Engineer: What is the target, and where does the binder sit?

Analyst: The target is an AraC family transcriptional regulator from Actinomycetes. The binder, a nanobody, is modelled against a set of beta strands and the loops around them.

Engineer: The target sequence is: MDFDLSPPIGVGPLRIGMTRQSANAALDSFRDLSAVSESDRPGQRIFRPSGLMISIHCMRDMLEAIELGRPSAQTDRVIFRGLDVFAIPARELVQRMGEYTSIEADPDDPASLVVSDLLLSFWRPFTADDEPEEEQGYYFSSVLLARPGYYDTPAQAAERLQQSS

The starting nanobody is: QVQLQESGGGLVQPGGSLRLSCAASGFNLSDAYNYWVRQAPEKGLEWVSTIYNGGGKTYYKDSVKGRFTVSRDNAKNTLYLQMNSLKPEDAAQYYCATRILGQPFKTYRGQGTQVTVSS

Modelled complex:
Amino acid sequence: MDFDLSPPIGVGPLRIGMTRQSANAALDSFRDLSAVSESDRPGQRIFRPSGLMISIHCMRDMLEAIELGRPSAQTDRVIFRGLDVFAIPARELVQRMGEYTSIEADPDDPASLVVSDLLLSFWRPFTADDEPEEEQGYYFSSVLLARPGYYDTPAQAAERLQQSS
Amino acid sequence: QVQLQESGGGLVQPGGSLRLSCAASGFNLSDAYNYWVRQAPEKGLEWVSTIYNGGGKTYYKDSVKGRFTVSRDNAKNTLYLQMNSLKPEDAAQYYCATRILGQPFKTYRGQGTQVTVSS
Repeated sequence: MDFDLSPPIGVGPLRIGMTRQSANAALDSFRDLSAVSESDRPGQRIFRPSGLMISIHCMRDMLEAIELGRPSAQTDRVIFRGLDVFAIPARELVQRMGEYTSIEADPDDPASLVVSDLLLSFWRPFTADDEPEEEQGYYFSSVLLARPGYYDTPAQAAERLQQSS
Repeated sequence: QVQLQESGGGLVQPGGSLRLSCAASGFNLSDAYNYWVRQAPEKGLEWVSTIYNGGGKTYYKDSVKGRFTVSRDNAKNTLYLQMNSLKPEDAAQYYCATRILGQPFKTYRGQGTQVTVSS
């Protein structure tokens, strides 16, 4: 199954701005093969057999971010503009994102990638760009799709409110 | 304030066992990716093991599979690494690390605990 990242809108039936209840219902609607996690954590699902993880994050009962975790099998794919973000090397994904907008590494965590103009961020626990057998450092481990304004400083948030109608 | 505190390191002989603990405070481990990394002298950080917050799915570096077991006690908010059949190449400073879901800029790491393997 393909899970299309469509910032700023969402991922399929998951839409930024939904209530927590609606977002949980959307999580349960992706397919009939969903397995119940051993942890009955609200807002998280693990899709078997691939192991793809989806987690919702709400602020004031509004869905503000959707995080997807890399599956162990490629039977489920996470797609952004035709790219399987977990199946290509992290170094190549960084290069391809740079074709859309400016890219800056997080100076406090160089293994993370924030593409704030696309409202996406990618994470891995370490970098291993020359070691494909070190998959946890060769590929990204998760992607976060966030609401508009998620990355704003307080000053930027105030400016955004003044400019909106 | 997020804090991670490792313990349980020490000196063991080859073939011995240790159990590392990581007590977490300021957040729930169930809301994060929890993982172990290690650093040997004059080496970079090396990933060892990850446990996912949902379902408890675990991943291991190939060199430790079958010897190391990562686990979590959500009630105690504590991450564990059971290390069996220890080898000299496992000697390192071991760190627990966490990345809280929904926070892409926030990875946290403890101060580490030393594991020494010598005959």

Numbering runs sequentially along each chain, not by an antibody scheme. How do the two meet?

Analyst: All structures and outcomes here are unverified predictions from a structural model, not measurements. In the binder's CDR1, D31 forms a salt bridge with target R41, while Y33 and Y35 rest against target W123. CDR2 hydrogen bonds to target Q44 and S72, and CDR3 stretches across target E67, L144, Y150 and Y151. This design is our first template.

Engineer: What does the mutation Y33K do?

Analyst: Y33K is predicted to bind far worse. The tyrosine lies against target W123 and S142, and with lysine the nanobody has no reliable placement. A flexible, charged chain is probably a poor substitute for a ring on that surface.

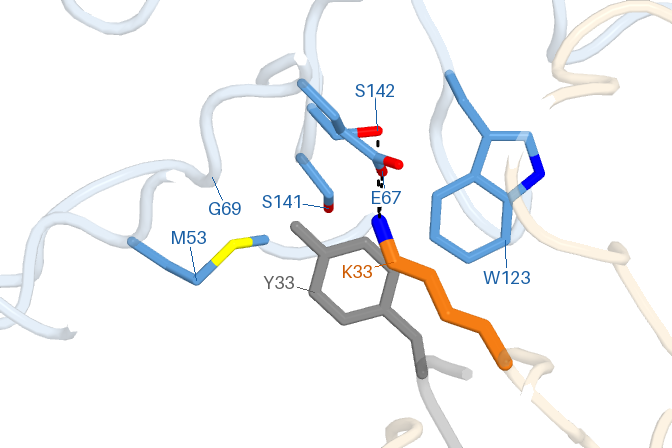
Y33K is shown with the old side chain in gray, the new one in orange, and target residues including W123 and S142 in blue. Here and below, any dashes link polar atoms that lie close in one sampled model; the text counts only contacts that most of the models share.

Engineer: And G54E/R99I?

Analyst: The calculation strongly disfavors the pair. In the template, the backbone of G54 hydrogen bonds to target Q44, while R99 forms a salt bridge with target E67, leans on W123 and hydrogen bonds to S142. The variant finds no convincing binding mode. Isoleucine cannot supply those polar contacts, but either mutation could be responsible.

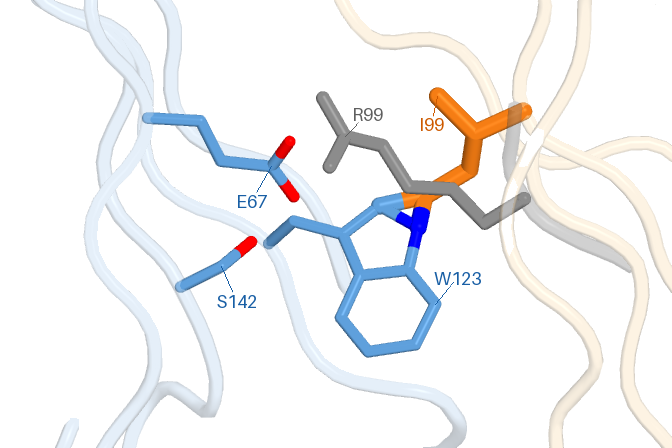
R99I is shown with target E67, W123 and S142.

Engineer: How about R99Q/T107I?

Analyst: This is predicted to weaken binding greatly, again leaving the docking uncertain. Glutamine lacks the charge that pairs with target E67, and isoleucine lacks the hydroxyl of T107, which hydrogen bonds to target D109. Losing R99 is the common suspect in these two trials, though neither isolates it.

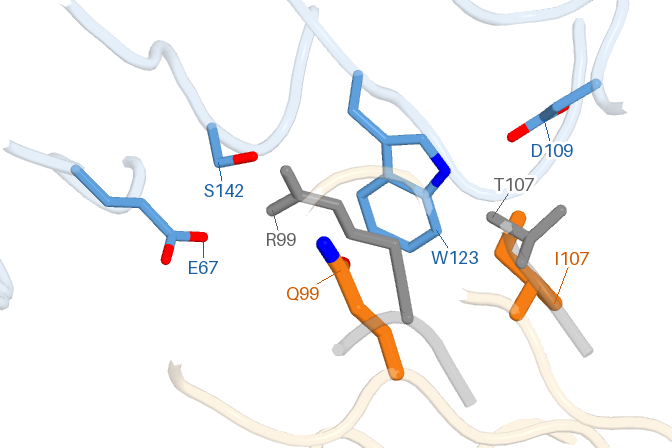
R99Q/T107I is shown with target E67, D109, W123 and S142.

Engineer: What happens with G55R/L101H?

Analyst: It is predicted to bind worse. Where G55 hardly meets the target, R55 reaches target I46 and forms a salt bridge with D40, but also comes near the positive target R48. H101 hydrogen bonds to target E67 yet gives up the leucine's packing against target M53. Charge repulsion or lost hydrophobic contact may outweigh the new bonds.

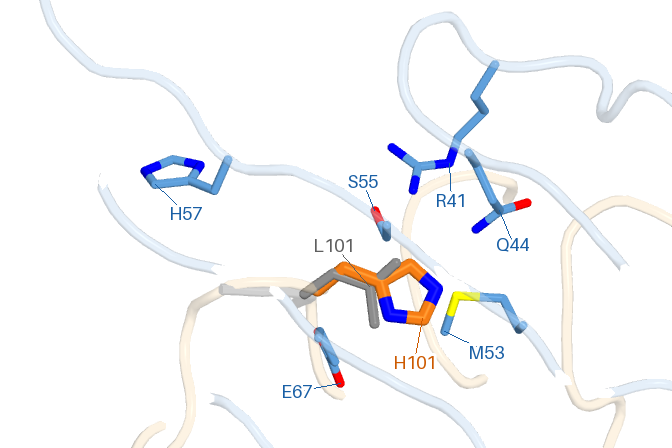
L101H is shown among target residues including M53 and E67.

Engineer: What about G55D?

Analyst: G55D is strongly favored by the calculation and becomes the template. The aspartate only grazes target I46, R48 and G51, so its direct contacts do not explain the gain. Elsewhere, binder Y33 gains a hydrogen bond to the backbone of target S141, and binder Y52 settles against target G69 and bonds to its backbone. A negative charge near target R48 may help seat the loop.

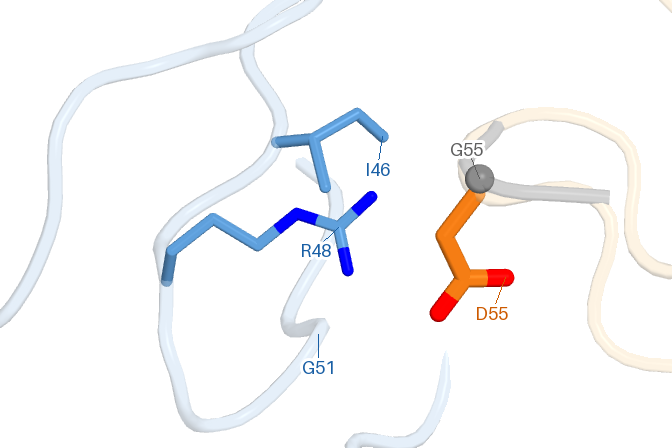
G55D is shown with target I46, R48 and G51, with the old binder laid onto the new pose.

Engineer: How does K57R/G102H fare?

Analyst: It is predicted to strengthen binding, and both mutations join the template. K57 had been only brushing target S72, whereas R57 lies along target P71 and S72 and hydrogen bonds to the backbone of R70. H102 keeps the glycine's backbone bonds to target E67 and Y150, adding packing against target S55, I56 and H57 and hydrogen bonds to S55. Binder Y52 gains a bond to the backbone of target G51, while binder P104 loses contact with target Y150. Both new side chains add contacts, so the credit cannot be assigned to one.

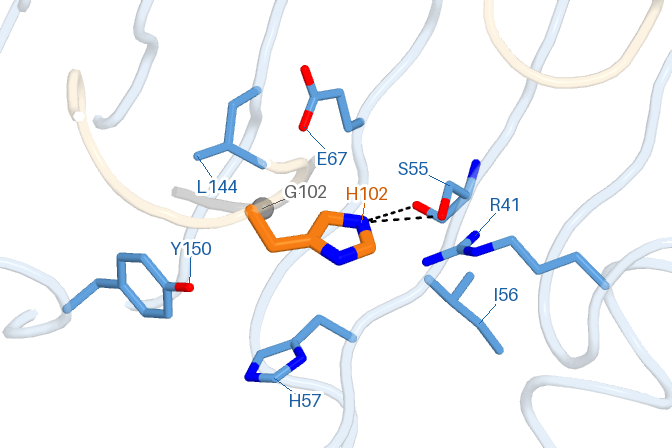
G102H is shown among target residues including S55, I56, H57, E67 and Y150.

Engineer: And G54N?

Analyst: Predicted binding is essentially unchanged, so the template keeps glycine. Asparagine packs against target I46 and M53, where glycine only skims I46. Meanwhile, binder Y52 trades its contacts with target G51 and G69 for hydrogen bonds to Q136 and S141. The gains and losses may cancel.

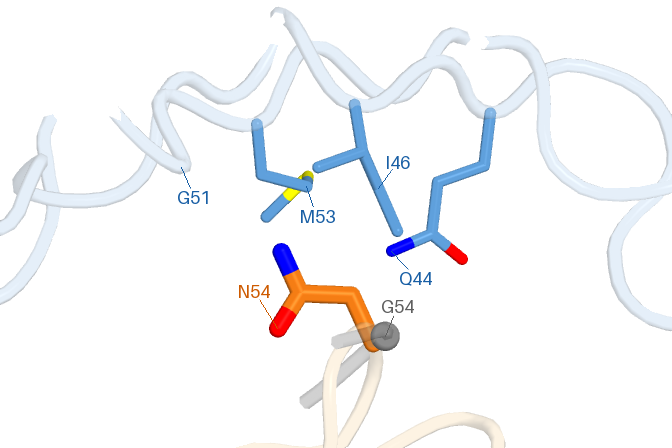
G54N is shown with target Q44, I46, G51 and M53.

Engineer: What does S30G/Y33R do?

Analyst: It is predicted to bind far worse, with no dependable complex. S30 makes only glancing contact with target R41, but Y33 rests on target W123 and S142 and bonds to the backbone of S141. Given Y33K, replacing the ring with a positive chain is the likelier cause, although S30G may contribute.

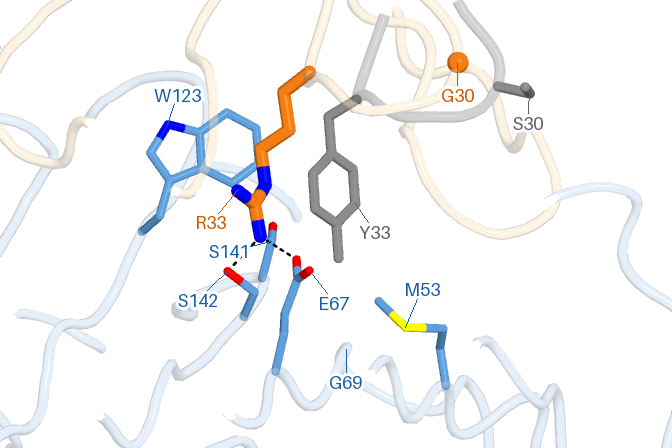
S30G/Y33R is shown with target residues including W123, S141 and S142.

Engineer: How about G54S/R57K?

Analyst: The calculation disfavors it. Serine adds contact with target I46 and M53, but lysine loses the arginine's bond to the backbone of target R70 and nearly all its contact with P71 and S72. Binder Y52 also lets go of target G51 and G69. Lysine may fit this loop less well, but the serine's effect is not separated out.

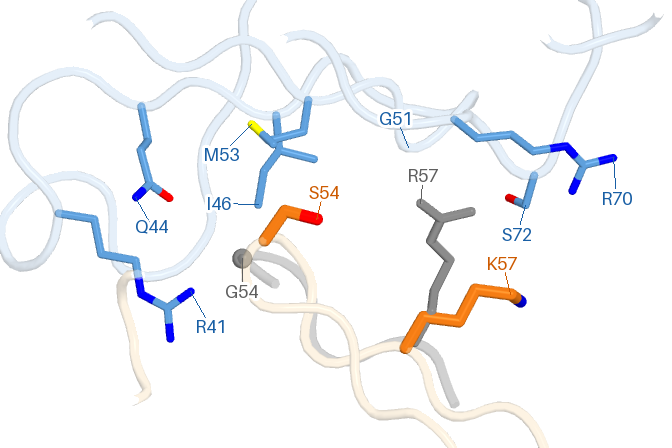
G54S/R57K is shown with target residues including I46, M53, R70 and S72.

Engineer: What happens with D55R?

Analyst: D55R is predicted to weaken binding sharply. The aspartate sits at the fringe of target I46, R48 and G51, while arginine holds no lasting contact. Binder Y52 loses its bonds to target G51 and G69, and binder T50 its bond to target Q136, despite some new contacts elsewhere. With the earlier trials at this position, that suggests the region near target R48 prefers a negative charge to a positive one.

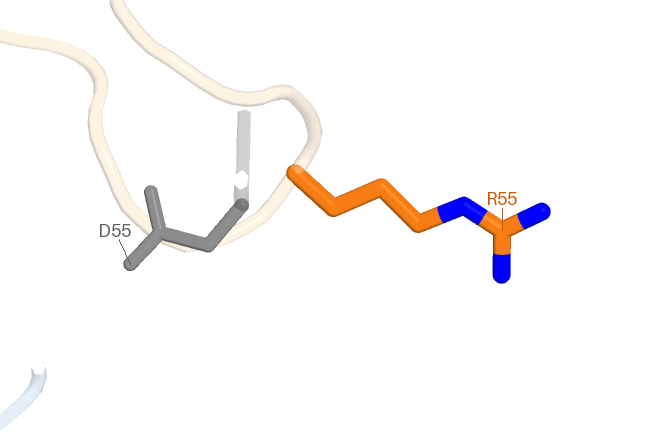
D55R is shown with the old binder laid onto the new pose and no target residue close enough to draw.

Engineer: And Y59L?

Analyst: Y59L is predicted to bind worse. Both side chains touch target Q136, and binder Y52 shifts from target G51 and G69 toward Q136. A similar shift carries no net cost with G54N, so the contacts leave this result unexplained.

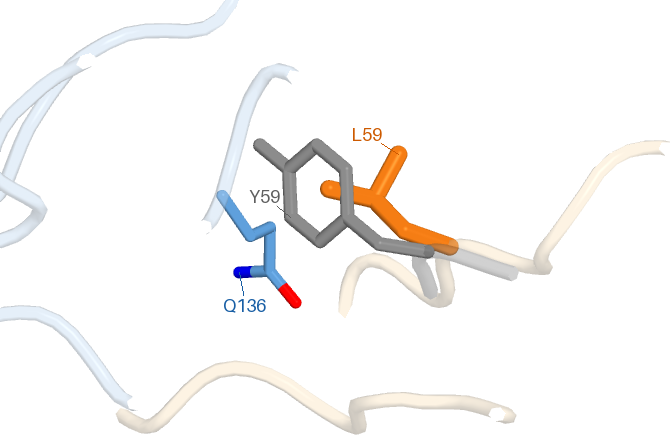
Y59L is shown with target Q136.

Engineer: What about T107H?

Analyst: The calculation is indifferent to it, and threonine stays. Histidine preserves the hydrogen bond to target D109 and adds packing against D109 and W123, while binder Y52 loses its bond to target G51. The extra contact brings no evident benefit.

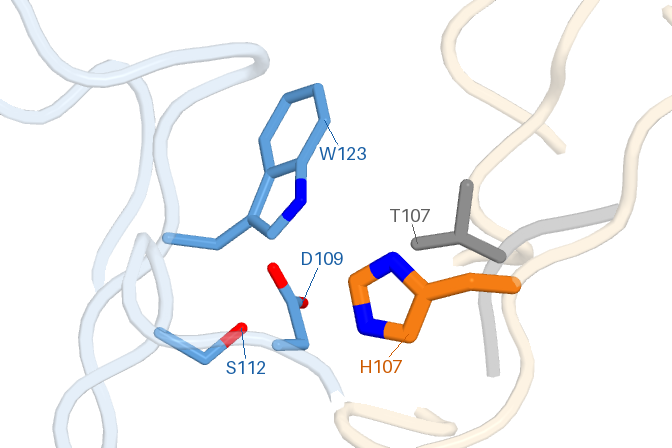
T107H is shown with target D109, S112 and W123.

Engineer: How does Y52Q/G54Q fare?

Analyst: It is predicted to bind about as well as the template and is not carried forward. Q52 retains the tyrosine's bond to the backbone of target R70 but drops its contacts with G51 and G69, and Q54 reaches target S39. Those tyrosine contacts seem dispensable, unless Q54 compensates.

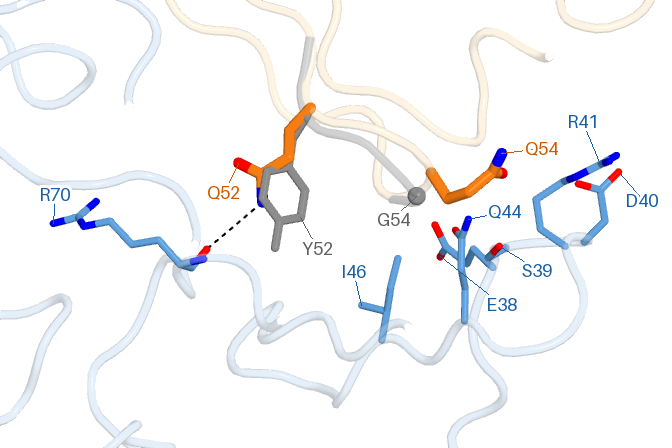
Y52Q/G54Q is shown with target residues including S39, I46 and R70.

Engineer: What does N53P do?

Analyst: N53P is favored by the calculation and enters the template. It exchanges a hydrogen bond to target Q44 for packing against target M53. Binder D31 and the backbone of S30 now bond to target Q44, and binder N28 meets target R41, although binder T50 and Y52 lose hydrogen bonds. Proline plausibly suits the nonpolar methionine and stiffens CDR2 while leaving target Q44 available to CDR1.

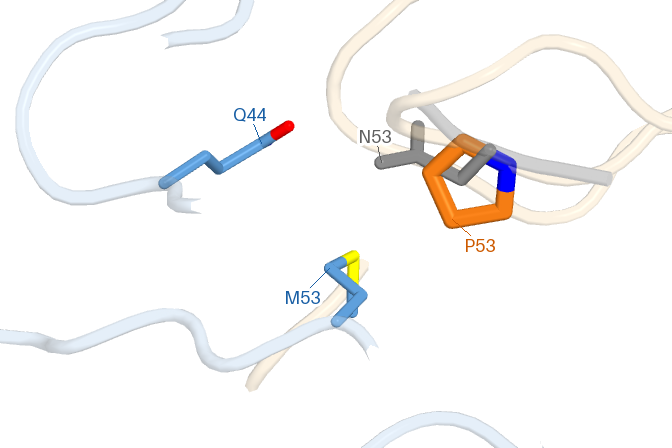
N53P is shown with target Q44 and M53.

Engineer: And R57Q?

Analyst: Predicted binding stays about the same, so arginine remains. R57 bonds to the backbones of target G51 and R70 and lies against P71 and S72, whereas glutamine makes no persistent contact. Binder P53 also loses touch with target M53. The contacts do not explain this tolerance, but arginine appears not to be essential in this template.

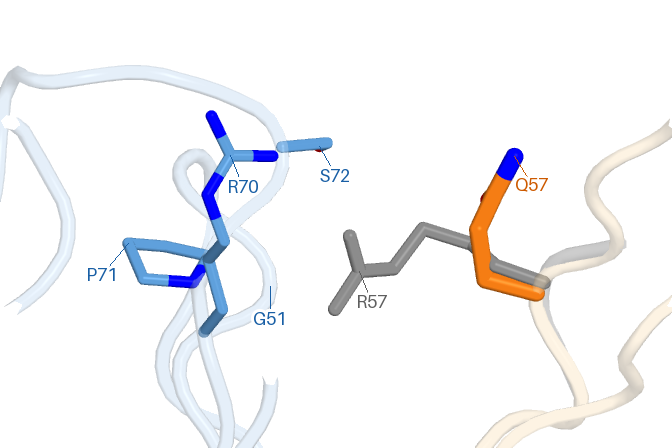
R57Q is shown with target G51, R70, P71 and S72.

Engineer: How about Y59P?

Analyst: Y59P is neutral in the calculation and is not kept. Proline touches target Q136 as tyrosine does, and binder H102 gains a bond to the backbone of target S55. An aromatic ring therefore seems unnecessary here, even though leucine is disfavored in the earlier template.

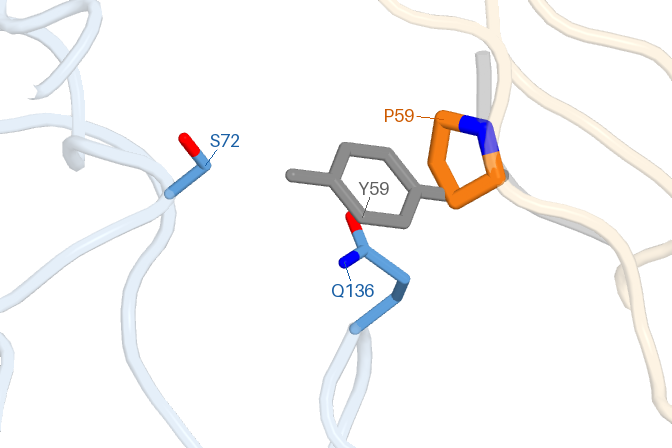
Y59P is shown with target S72 and Q136.

Engineer: What happens with Y33M/L101F?

Analyst: It is predicted to bind far worse. Methionine still meets target W123 but loses the tyrosine's contacts with S141 and S142, including the hydrogen bond. Phenylalanine keeps the leucine's contact with target E67 but not with M53. Binder N28 and S30 also come away from target R41, and S30 from Q44. Either mutation could be at fault, since both remove contacts.

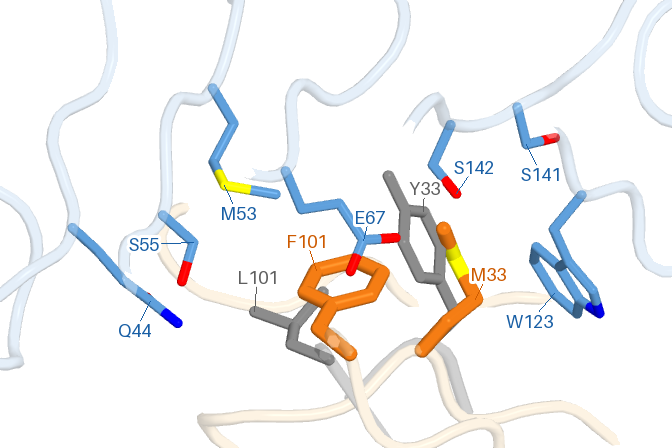
Y33M/L101F is shown with target residues including M53, E67, W123, S141 and S142.

Engineer: Which design comes out best overall?

Analyst: The template carrying N53P/G55D/K57R/G102H, which is predicted to bind far better than the start and has a confidently modelled interface. Its sequence is: QVQLQESGGGLVQPGGSLRLSCAASGFNLSDAYNYWVRQAPEKGLEWVSTIYPGDGRTYYKDSVKGRFTVSRDNAKNTLYLQMNSLKPEDAAQYYCATRILHQPFKTYRGQGTQVTVSS

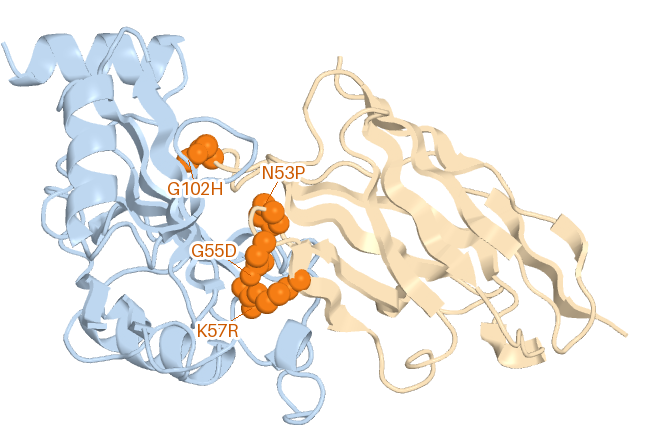
The whole final complex is shown with the target in pale blue, the binder in pale orange and the side chains that differ from the start as orange spheres.

Engineer: So what does this target want from a binder?

Analyst: The predictions favor tyrosine at binder position 33, against target W123, S141 and S142, and aspartate at 55, near target R48. Single mutations support both, along with proline at 53 beside target M53. On the less direct evidence of paired mutations, they also favor arginine at 99 to pair with target E67, leucine at 101 against target M53, and histidine at 102 along target S55 to H57.

Binder positions 52, 54, 57, 59 and 107 each tolerate some substitutions, and added contact alone does not ensure a predicted gain. The calculation argues against a positive side chain at 33 or 55 and against leucine at 59, and it disfavors every variant tried that replaces binder R99 or L101.